A proline, set in a target loop between a histidine and a glutamine, is the most distinctive residue of this site. Its ring donates no hydrogen bond and offers a small nonpolar surface among polar neighbours. The target is a cyanobacterial (Cyanophyceae) ATP-dependent RecD2 DNA helicase OB-fold domain-containing protein, possibly just one domain of it, and the binder is an antibody Fv.

Target: MSTPQSVTTQQVNATPQYETIAGVVERLTFHSEESGYTVARLTRPRTTDLTTIVGSFANIQPGQTLQLTGFWRDHPQHGPQFQVVNYLSLD

Starting design: VH: QVQLKQSDAELVKPGASVKISCKASGYIFGMDYMHWVKQKPEQGLDWIGYIDTFNLNAMYNEKFKDKVTLTADKSSSTASMHLNSLTSEDSAVYFCKRIDGNRFYWGQGTTLTVSS VL: DILMTQSHKFMSTSVGDRVSITCKASQDISNKLAWYQQKPGRSPKVLIYSATSRVTGVPDRFTGSGSGTDFTLTISNVQSEDLTDYFCQQWYNLPLTFGVGTKLELK

The predicted pose of the binder on its target:
Amino acid sequence: MSTPQSVTTQQVNATPQYETIAGVVERLTFHSEESGYTVARLTRPRTTDLTTIVGSFANIQPGQTLQLTGFWRDHPQHGPQFQVVNYLSLD
Amino acid sequence: QVQLKQSDAELVKPGASVKISCKASGYIFGMDYMHWVKQKPEQGLDWIGYIDTFNLNAMYNEKFKDKVTLTADKSSSTASMHLNSLTSEDSAVYFCKRIDGNRFYWGQGTTLTVSS
Amino acid sequence: DILMTQSHKFMSTSVGDRVSITCKASQDISNKLAWYQQKPGRSPKVLIYSATSRVTGVPDRFTGSGSGTDFTLTISNVQSEDLTDYFCQQWYNLPLTFGVGTKLELK
């Protein structure tokens, strides 16, 4: 495999591999009503630590159960976050 | 084989503007952060800022805020740094840098020489 | 801004020795510190992240220690290729800041 082929093949054929997680919104750390940009803390099954989620949400409130599709990444200052691409309210 | 390939060295005149690019390969660009670092001889390293390649928002070190603009183009897998109003103080080697968990990737560096 | 101080700009040693390079933060940064090695004309290479965690592929003669404000990079059994520059960097707060570096030289 040459360098040009590897780069081109990965870019052309690569698609993001998203994960799905679910949990209950415990609180909002930040929410912009204008843009929907939200940073929130989520309680997940079989975890003891809250999960930080980031994304664009309409009408998000503590107590909602969400199914979230997205991916994990490390914020340069704030550490692990789940970047939300899509979500569904489960109640 | 993650690679960050930076644009070639630049020789420019004071007052001009320049774009330094960082082309990513070997991973899916647009899901993490790209950092930029300035290194002058004998003066060490200065962190310039980062761009979030997912949402294209940038965070700047205050001392570079009026000097630098960070951009990214997902279609070409390229992050770019634009420097304006160049002076001799901008002569340095500039690096792009990506962190993926405990894996650290640096571009090869781009030497900028601002000569009167 | 968090000031990162490396009190020795130069340190002399011999191949086979044990040497310790120090870095002090101007405030508590927990374990949010990285150690870099840089050879002339090359990109920096991260050796240690989170104060003590060795990056994959870094020889085990490199050991990071400390937390809070006082940090140490220890090189046991110094090799000739280790005679170069070492920087610390904090990632506790923005802006990210670096020490000015310590050059390790042959005695």

Numbering runs sequentially along each chain rather than by an antibody scheme. All structures here are computed, and effects on binding are judged from those models, not measured.

The proline is target P76, flanked by H75 and Q77. Target F71, R73, Q83 and V85 lie on strands, and N13 through Y18 belong to a loop near the target's N-terminus.

## Mutant 1

The swaps are heavy-chain I28->Y + light-chain N93->K. The isoleucine, in CDR-H1, rests against target A14, T15 and P16; the asparagine, in CDR-L3, hydrogen-bonds to target Q77.

The modelled interface improves, and both swaps enter the running best. The tyrosine covers the same stretch, heavy-chain M31 gains target Y18, and the lysine finds no lasting partner. An aromatic face may suit this proline-containing loop, though neither swap is tested alone.

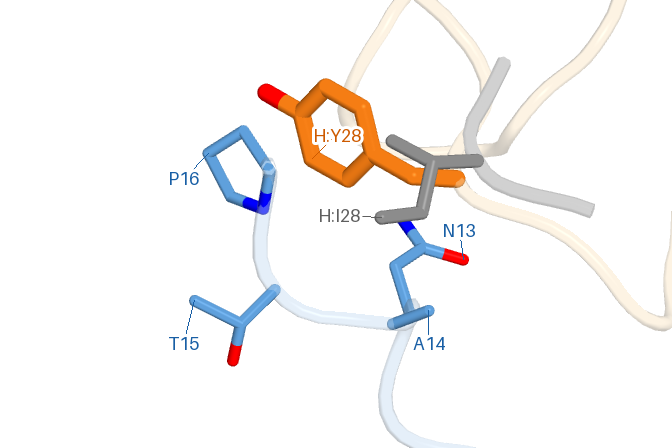
Heavy-chain I28->Y beside target N13 to P16, with the old side chain gray, the new one orange and target residues blue. Dashes in these pictures mark polar contacts in a single prediction; the text follows the consensus of the predictions, so the two can differ.

## Mutant 2

Heavy-chain Y28->H + D32->F + Y33->D alters CDR-H1. Y28 lies along target A14 to P16, D32 grazes target R73, and Y33 meets target R73, H75 and P76.

The modelled interface deteriorates sharply, and the binder cannot be placed reliably. Aspartate might seem a match for the target's arginine, but it probably cannot replace a ring's broad contact.

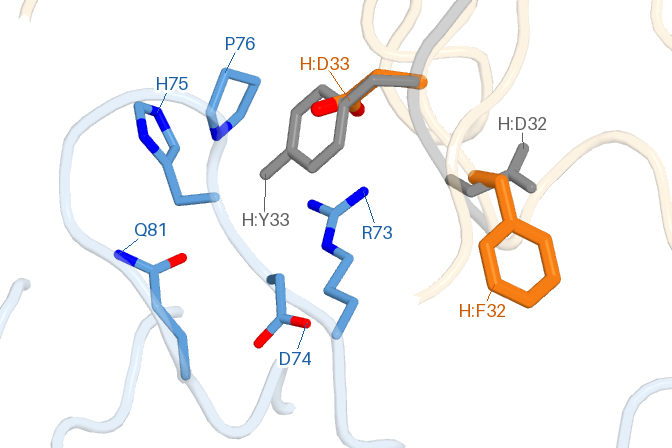
Heavy-chain Y33->D + D32->F, overlaid on the earlier pose near target R73, H75 and P76.

## Mutant 3

In heavy-chain Y28->I + M31->H + D32->N, the outgoing tyrosine covers target A14 to P16, the methionine touches target P16, Y18 and F71, and the aspartate skims target R73.

This set is predicted to destabilize the complex greatly. The isoleucine only brushes the loop, and the histidine meets target Q17 and F71, giving up P16 and Y18. Heavy-chain Y33 and G101 gain contact with target D74, but heavy-chain D100 also approaches that like charge. Thinner packing and repulsion may both contribute.

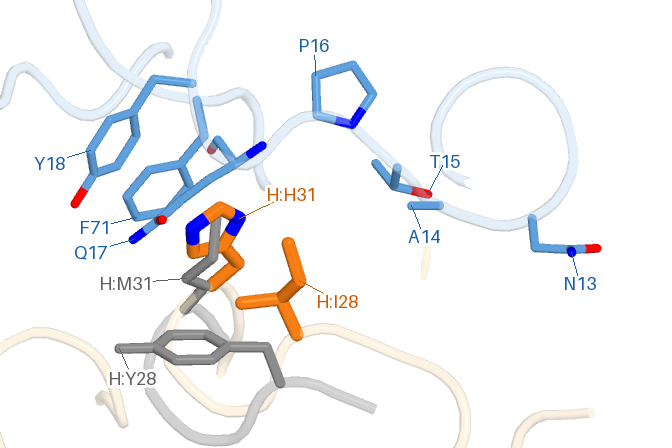
Heavy-chain M31->H + Y28->I with target P16, Q17, Y18 and F71.

## Mutant 4

Heavy-chain Y50->K + D52->N moves to CDR-H2, where Y50 hydrogen-bonds to target H75 and leans on P76, and D52 forms a salt bridge with target R73.

A severe deterioration of the modelled interface follows, leaving no trustworthy arrangement. Removing an acid and adding a base near the target's arginine is probably unfavourable, and the ring against its proline is lost too.

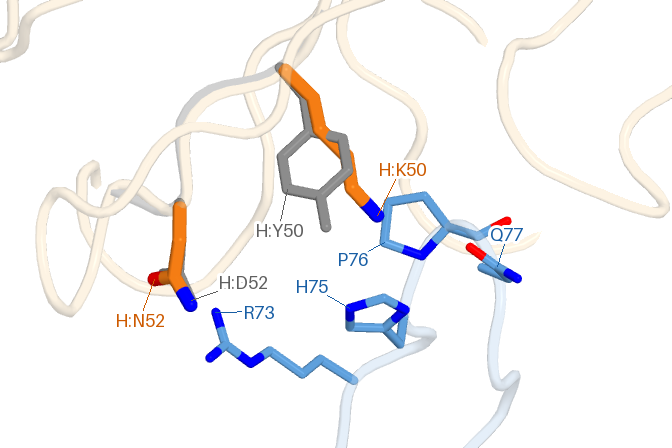
Heavy-chain Y50->K + D52->N, superimposed on the earlier pose by target R73, H75 and P76.

## Mutant 5

Heavy-chain Y28->W + Y33->F + F54->W exchanges aromatics. Y28 sits on target A14 to P16, Y33 on target R73, H75 and P76, and F54 on target F71, Q83 and V85.

The complex is predicted to be strongly destabilized. Heavy-chain F33 and W54 keep their predecessors' partners, but W28 leaves target A14 and reaches Y18 and F71, while heavy-chain M31 loses target P16 and Y18. The larger indole may be crowding the methionine out.

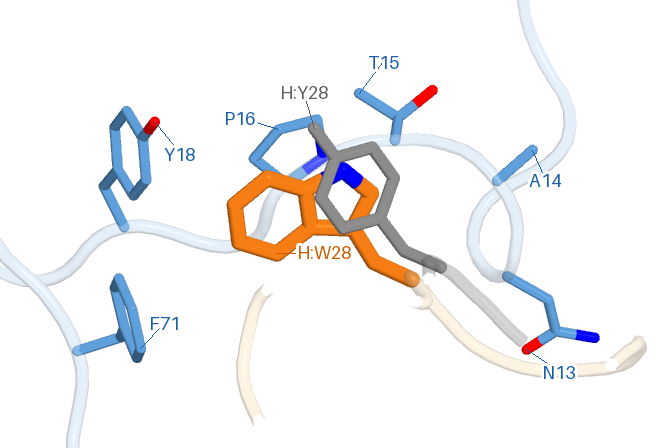
Heavy-chain Y28->W among target T15, P16, Y18 and F71.

## Mutant 6

Heavy-chain Y28->V + M31->H replaces the tyrosine on target A14 to P16 and the methionine on target P16, Y18 and F71.

Here the modelled interface deteriorates greatly. The binder repositions, the valine misses target T15, and the histidine misses target Y18. A short branched side chain and a rigid polar ring plausibly fill this surface less well.

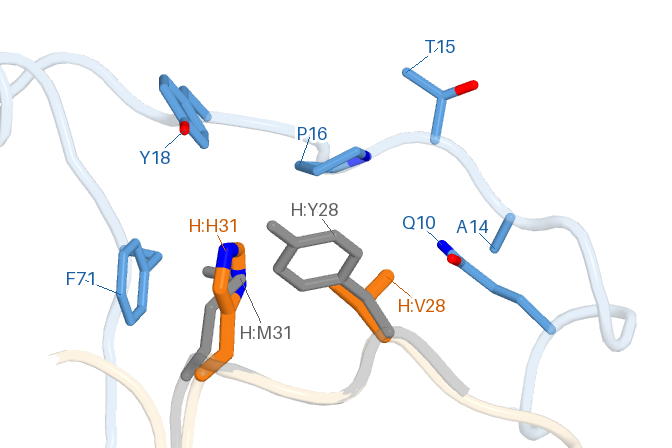
Heavy-chain Y28->V + M31->H near target A14, P16 and F71, with the old binder overlaid on the new pose.

## Mutant 7

Heavy-chain Y33->F + Y50->F + light-chain Y92->F removes three hydroxyls. Y33 contacts target R73, H75 and P76; Y50 touches target P76 and hydrogen-bonds to H75; Y92 has no regular target partner.

The swaps are predicted to stabilize the complex, and all three join the running best. Both heavy-chain rings keep their partners despite the lost hydrogen bond, and light-chain F92 stays unengaged. As the binder resettles, heavy-chain M59 gains target Q77 and light-chain L94 gains target P76. A more nonpolar enclosure of the proline may explain the gain, though no swap is isolated.

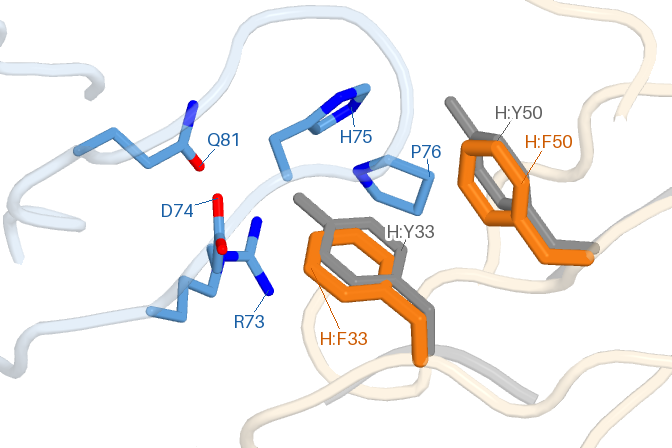
Heavy-chain Y33->F + Y50->F around target R73, H75 and P76.

## Mutant 8

The swaps are heavy-chain G26->S + Y27->G + F50->W. G26 lightly touches target Q10 and N13, Y27 grazes target N13, and F50 presses against target H75 and P76.

The modelled interface deteriorates markedly. The serine sits clear of the target, the glycine only skims it, and the tryptophan keeps the same partners. The binder moves, however, and heavy-chain M31, heavy-chain M59 and light-chain L94 lose target Y18, Q77 and P76, respectively. Extra bulk or a reshaped CDR-H1 could be responsible.

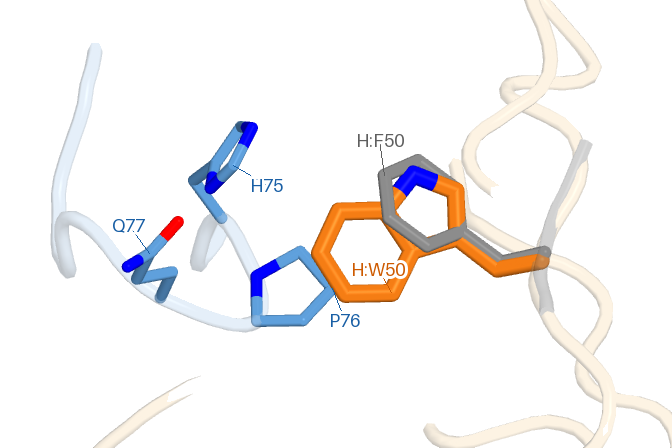
Heavy-chain F50->W by target H75, P76 and Q77, with the old binder superimposed on the new pose.

## Mutant 9

Next comes heavy-chain Y28->I + F33->Y + M59->K. In the running best, Y28 covers target A14 to P16 and shares a backbone hydrogen bond with N13. F33 meets target R73, H75 and P76, and M59 touches target Q77.

A large destabilization of the complex is predicted. The new tyrosine keeps its partners, but the isoleucine loses target N13 and T15, and the lysine disengages. With the binder displaced, heavy-chain M31 loses target Y18 and light-chain L94 loses target P76, suggesting looser packing at both loops.

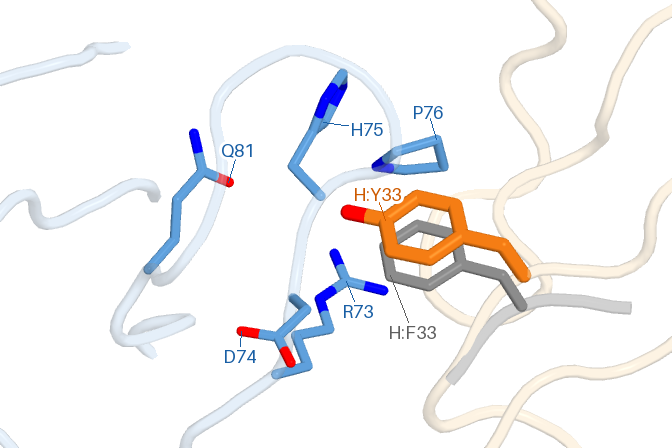
Heavy-chain F33->Y next to target R73, H75 and P76.

## Mutant 10

Heavy-chain Y28->T + M31->H changes the residues that meet target N13 to P16 and target P16, Y18 and F71, respectively.

The modelled interface deteriorates steeply. The threonine makes only glancing contact, the histidine loses target P16, and the binder's movement takes light-chain L94 off target P76. The histidine has always come with loss of the tyrosine, so their effects cannot be separated.

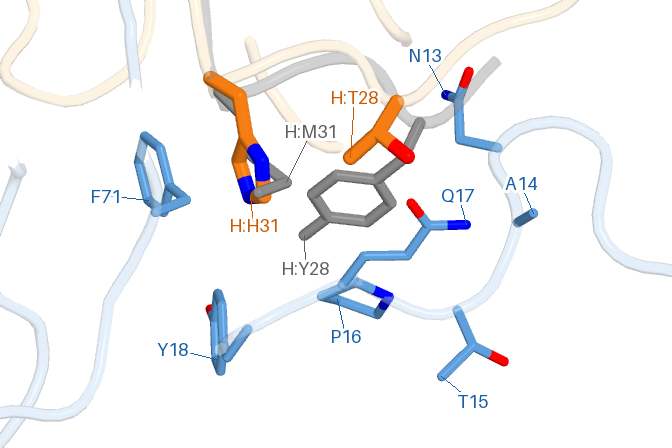
Heavy-chain M31->H + Y28->T beside target T15, P16, Y18 and F71.

## Mutant 11

In heavy-chain Y27->F + Y28->F + F33->Q, the original residues respectively skim target N13, line target N13 to P16, and contact target R73, H75 and P76.

The mutant is predicted to destabilize the complex severely, and no dependable binding geometry emerges. The glutamine is the least conservative change, so losing that ring is a reasonable suspect.

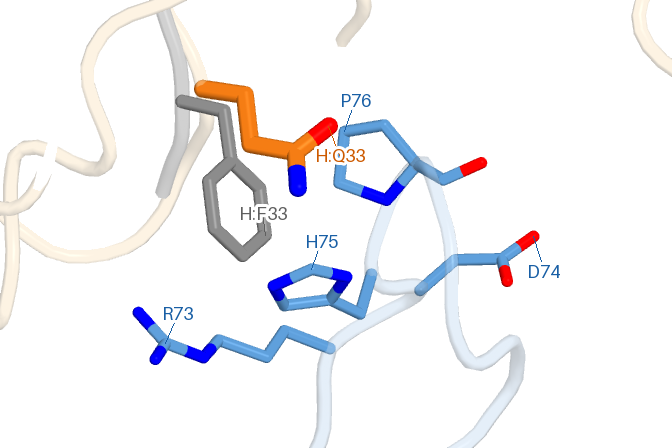
Heavy-chain F33->Q, laid over the earlier pose at target R73 to P76.

## Mutant 12

Heavy-chain Y27->L + F54->D replaces a marginal contact with target N13 and the ring lying across target F71, Q83 and V85.

The modelled interface deteriorates drastically, with the binder's position left uncertain. A carboxylate would probably shed water at a high cost against the target's phenylalanine and valine, even with R73 nearby.

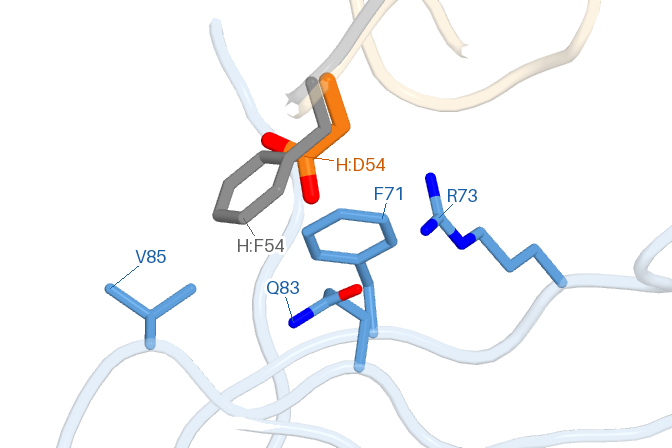
Heavy-chain F54->D, overlaid on the earlier pose near target F71, R73, Q83 and V85.

## Mutant 13

Heavy-chain G26->S + Y27->I + Y28->W rewrites consecutive residues. G26 brushes target Q10 and N13, Y27 brushes N13, and Y28 runs along target N13 to P16.

This is predicted to destabilize the complex, clearly but less than mutant 12. The serine loses contact, the isoleucine takes over target N13 to P16, and the tryptophan retains only P16. The binder shifts, and light-chain L94 leaves target P76. The isoleucine may partly stand in for the lost tyrosine on the loop.

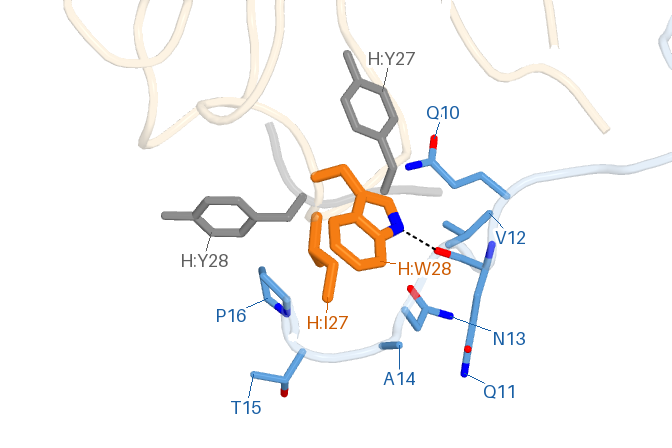
Heavy-chain Y28->W + Y27->I along target N13 to P16, with the old binder laid over the new pose.

## Mutant 14

The swaps are heavy-chain Y28->T + M31->W + F54->N. Y28 follows target N13 to P16, M31 touches target P16, Y18 and F71, and F54 covers target F71, Q83 and V85.

The modelled interface deteriorates profoundly, and no credible placement remains. Both contacts with target F71 change at once, one becoming bulky and the other small and polar, which may spoil the fit.

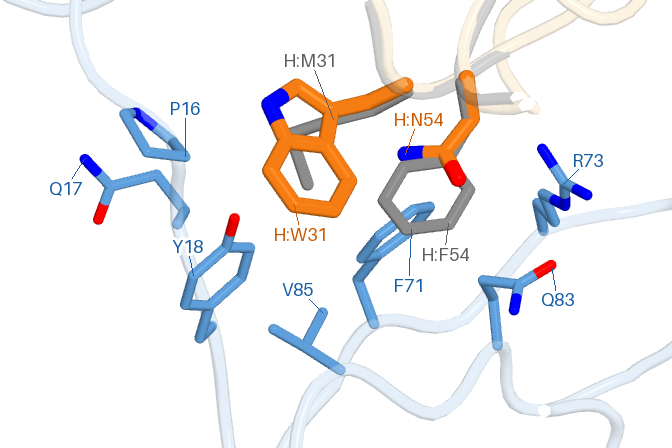
Heavy-chain M31->W + F54->N, superimposed on the earlier pose around target Y18, F71 and V85.

## Mutant 15

Heavy-chain Y28->F + F33->N alters the ring on target N13 to P16 and the ring on target R73, H75 and P76.

Strong destabilization of the complex is predicted, without a reliable docked structure. This fits a need for an aromatic at heavy-chain 33, although mutant 11 also carries heavy-chain Y28->F, so the missing hydroxyl could matter too.

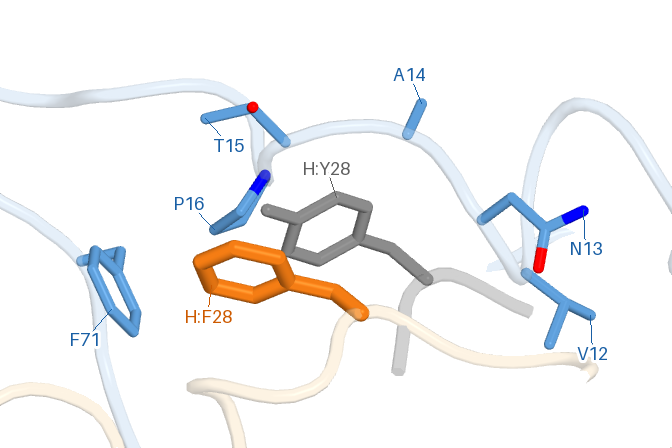
Heavy-chain Y28->F with target N13, A14, T15 and P16.

## Mutant 16

In heavy-chain G26->P + H35->K + F54->W, the glycine grazes target Q10 and N13, the histidine touches target P76, and the phenylalanine lies on target F71, Q83 and V85.

The modelled interface deteriorates greatly. The new proline skims target V12 and A14, the lysine has no stable partner, and the tryptophan keeps the same ones. As the binder moves, heavy-chain F33 gains target D74, but heavy-chain M59 loses target Q77 and light-chain L94 loses target P76. The added charge may disturb the enclosure of the target's proline.

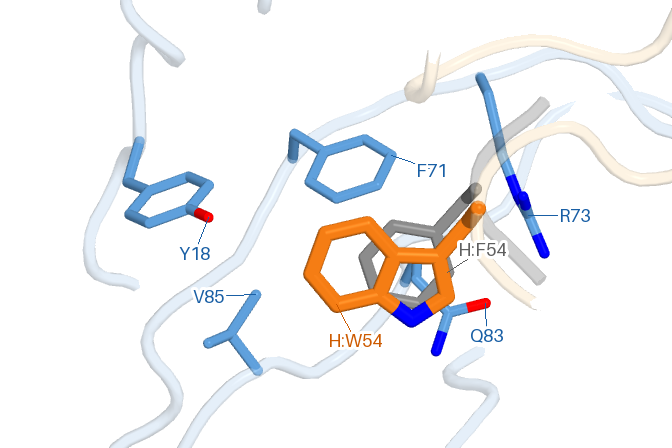
Heavy-chain F54->W against target F71, Q83 and V85.

## What the target wants

The overall best is mutant 7, carrying heavy-chain I28->Y + Y33->F + Y50->F and light-chain Y92->F + N93->K. Its interface is confidently modelled and greatly improved over the start.

Final design: VH: QVQLKQSDAELVKPGASVKISCKASGYYFGMDFMHWVKQKPEQGLDWIGFIDTFNLNAMYNEKFKDKVTLTADKSSSTASMHLNSLTSEDSAVYFCKRIDGNRFYWGQGTTLTVSS VL: DILMTQSHKFMSTSVGDRVSITCKASQDISNKLAWYQQKPGRSPKVLIYSATSRVTGVPDRFTGSGSGTDFTLTISNVQSEDLTDYFCQQWFKLPLTFGVGTKLELK

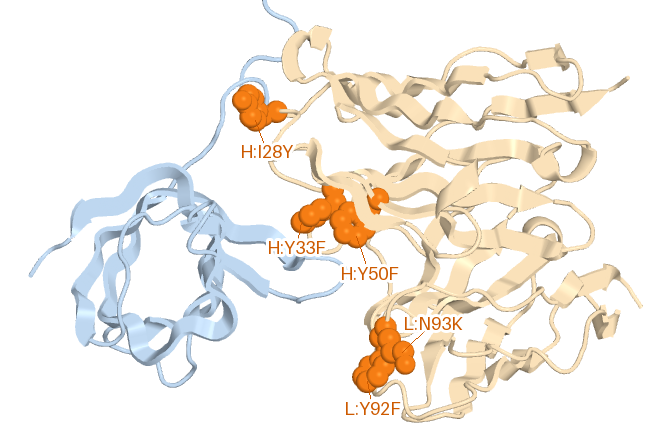
The final complex, with the target pale blue, the binder pale orange and side chains that differ from the start as orange spheres.

Because the swaps come in groups, preferences at single positions are inferences. Around target H75, P76 and Q77, the predictions favor a largely nonpolar enclosure: phenylalanines at heavy-chain 33 and 50, supported by heavy-chain H35 and M59 and light-chain L94. The side-chain hydrogen bonds to target H75 and Q77 appear dispensable.

Elsewhere they favor tyrosine at heavy-chain 28 along target N13 to P16, a flexible methionine at heavy-chain 31 bridging target P16, Y18 and F71, and phenylalanine at heavy-chain 54 over target F71, Q83 and V85. Aspartate at heavy-chain 52 supplies the counter-charge to target R73.

The predictions disfavor mutants with polar replacements at heavy-chain 33 or 54, lysine at heavy-chain 35, 50 or 59, or histidine or tryptophan at heavy-chain 31. They also disfavor those that shrink heavy-chain 28 or enlarge the rings at heavy-chain 28, 50 or 54 to tryptophan.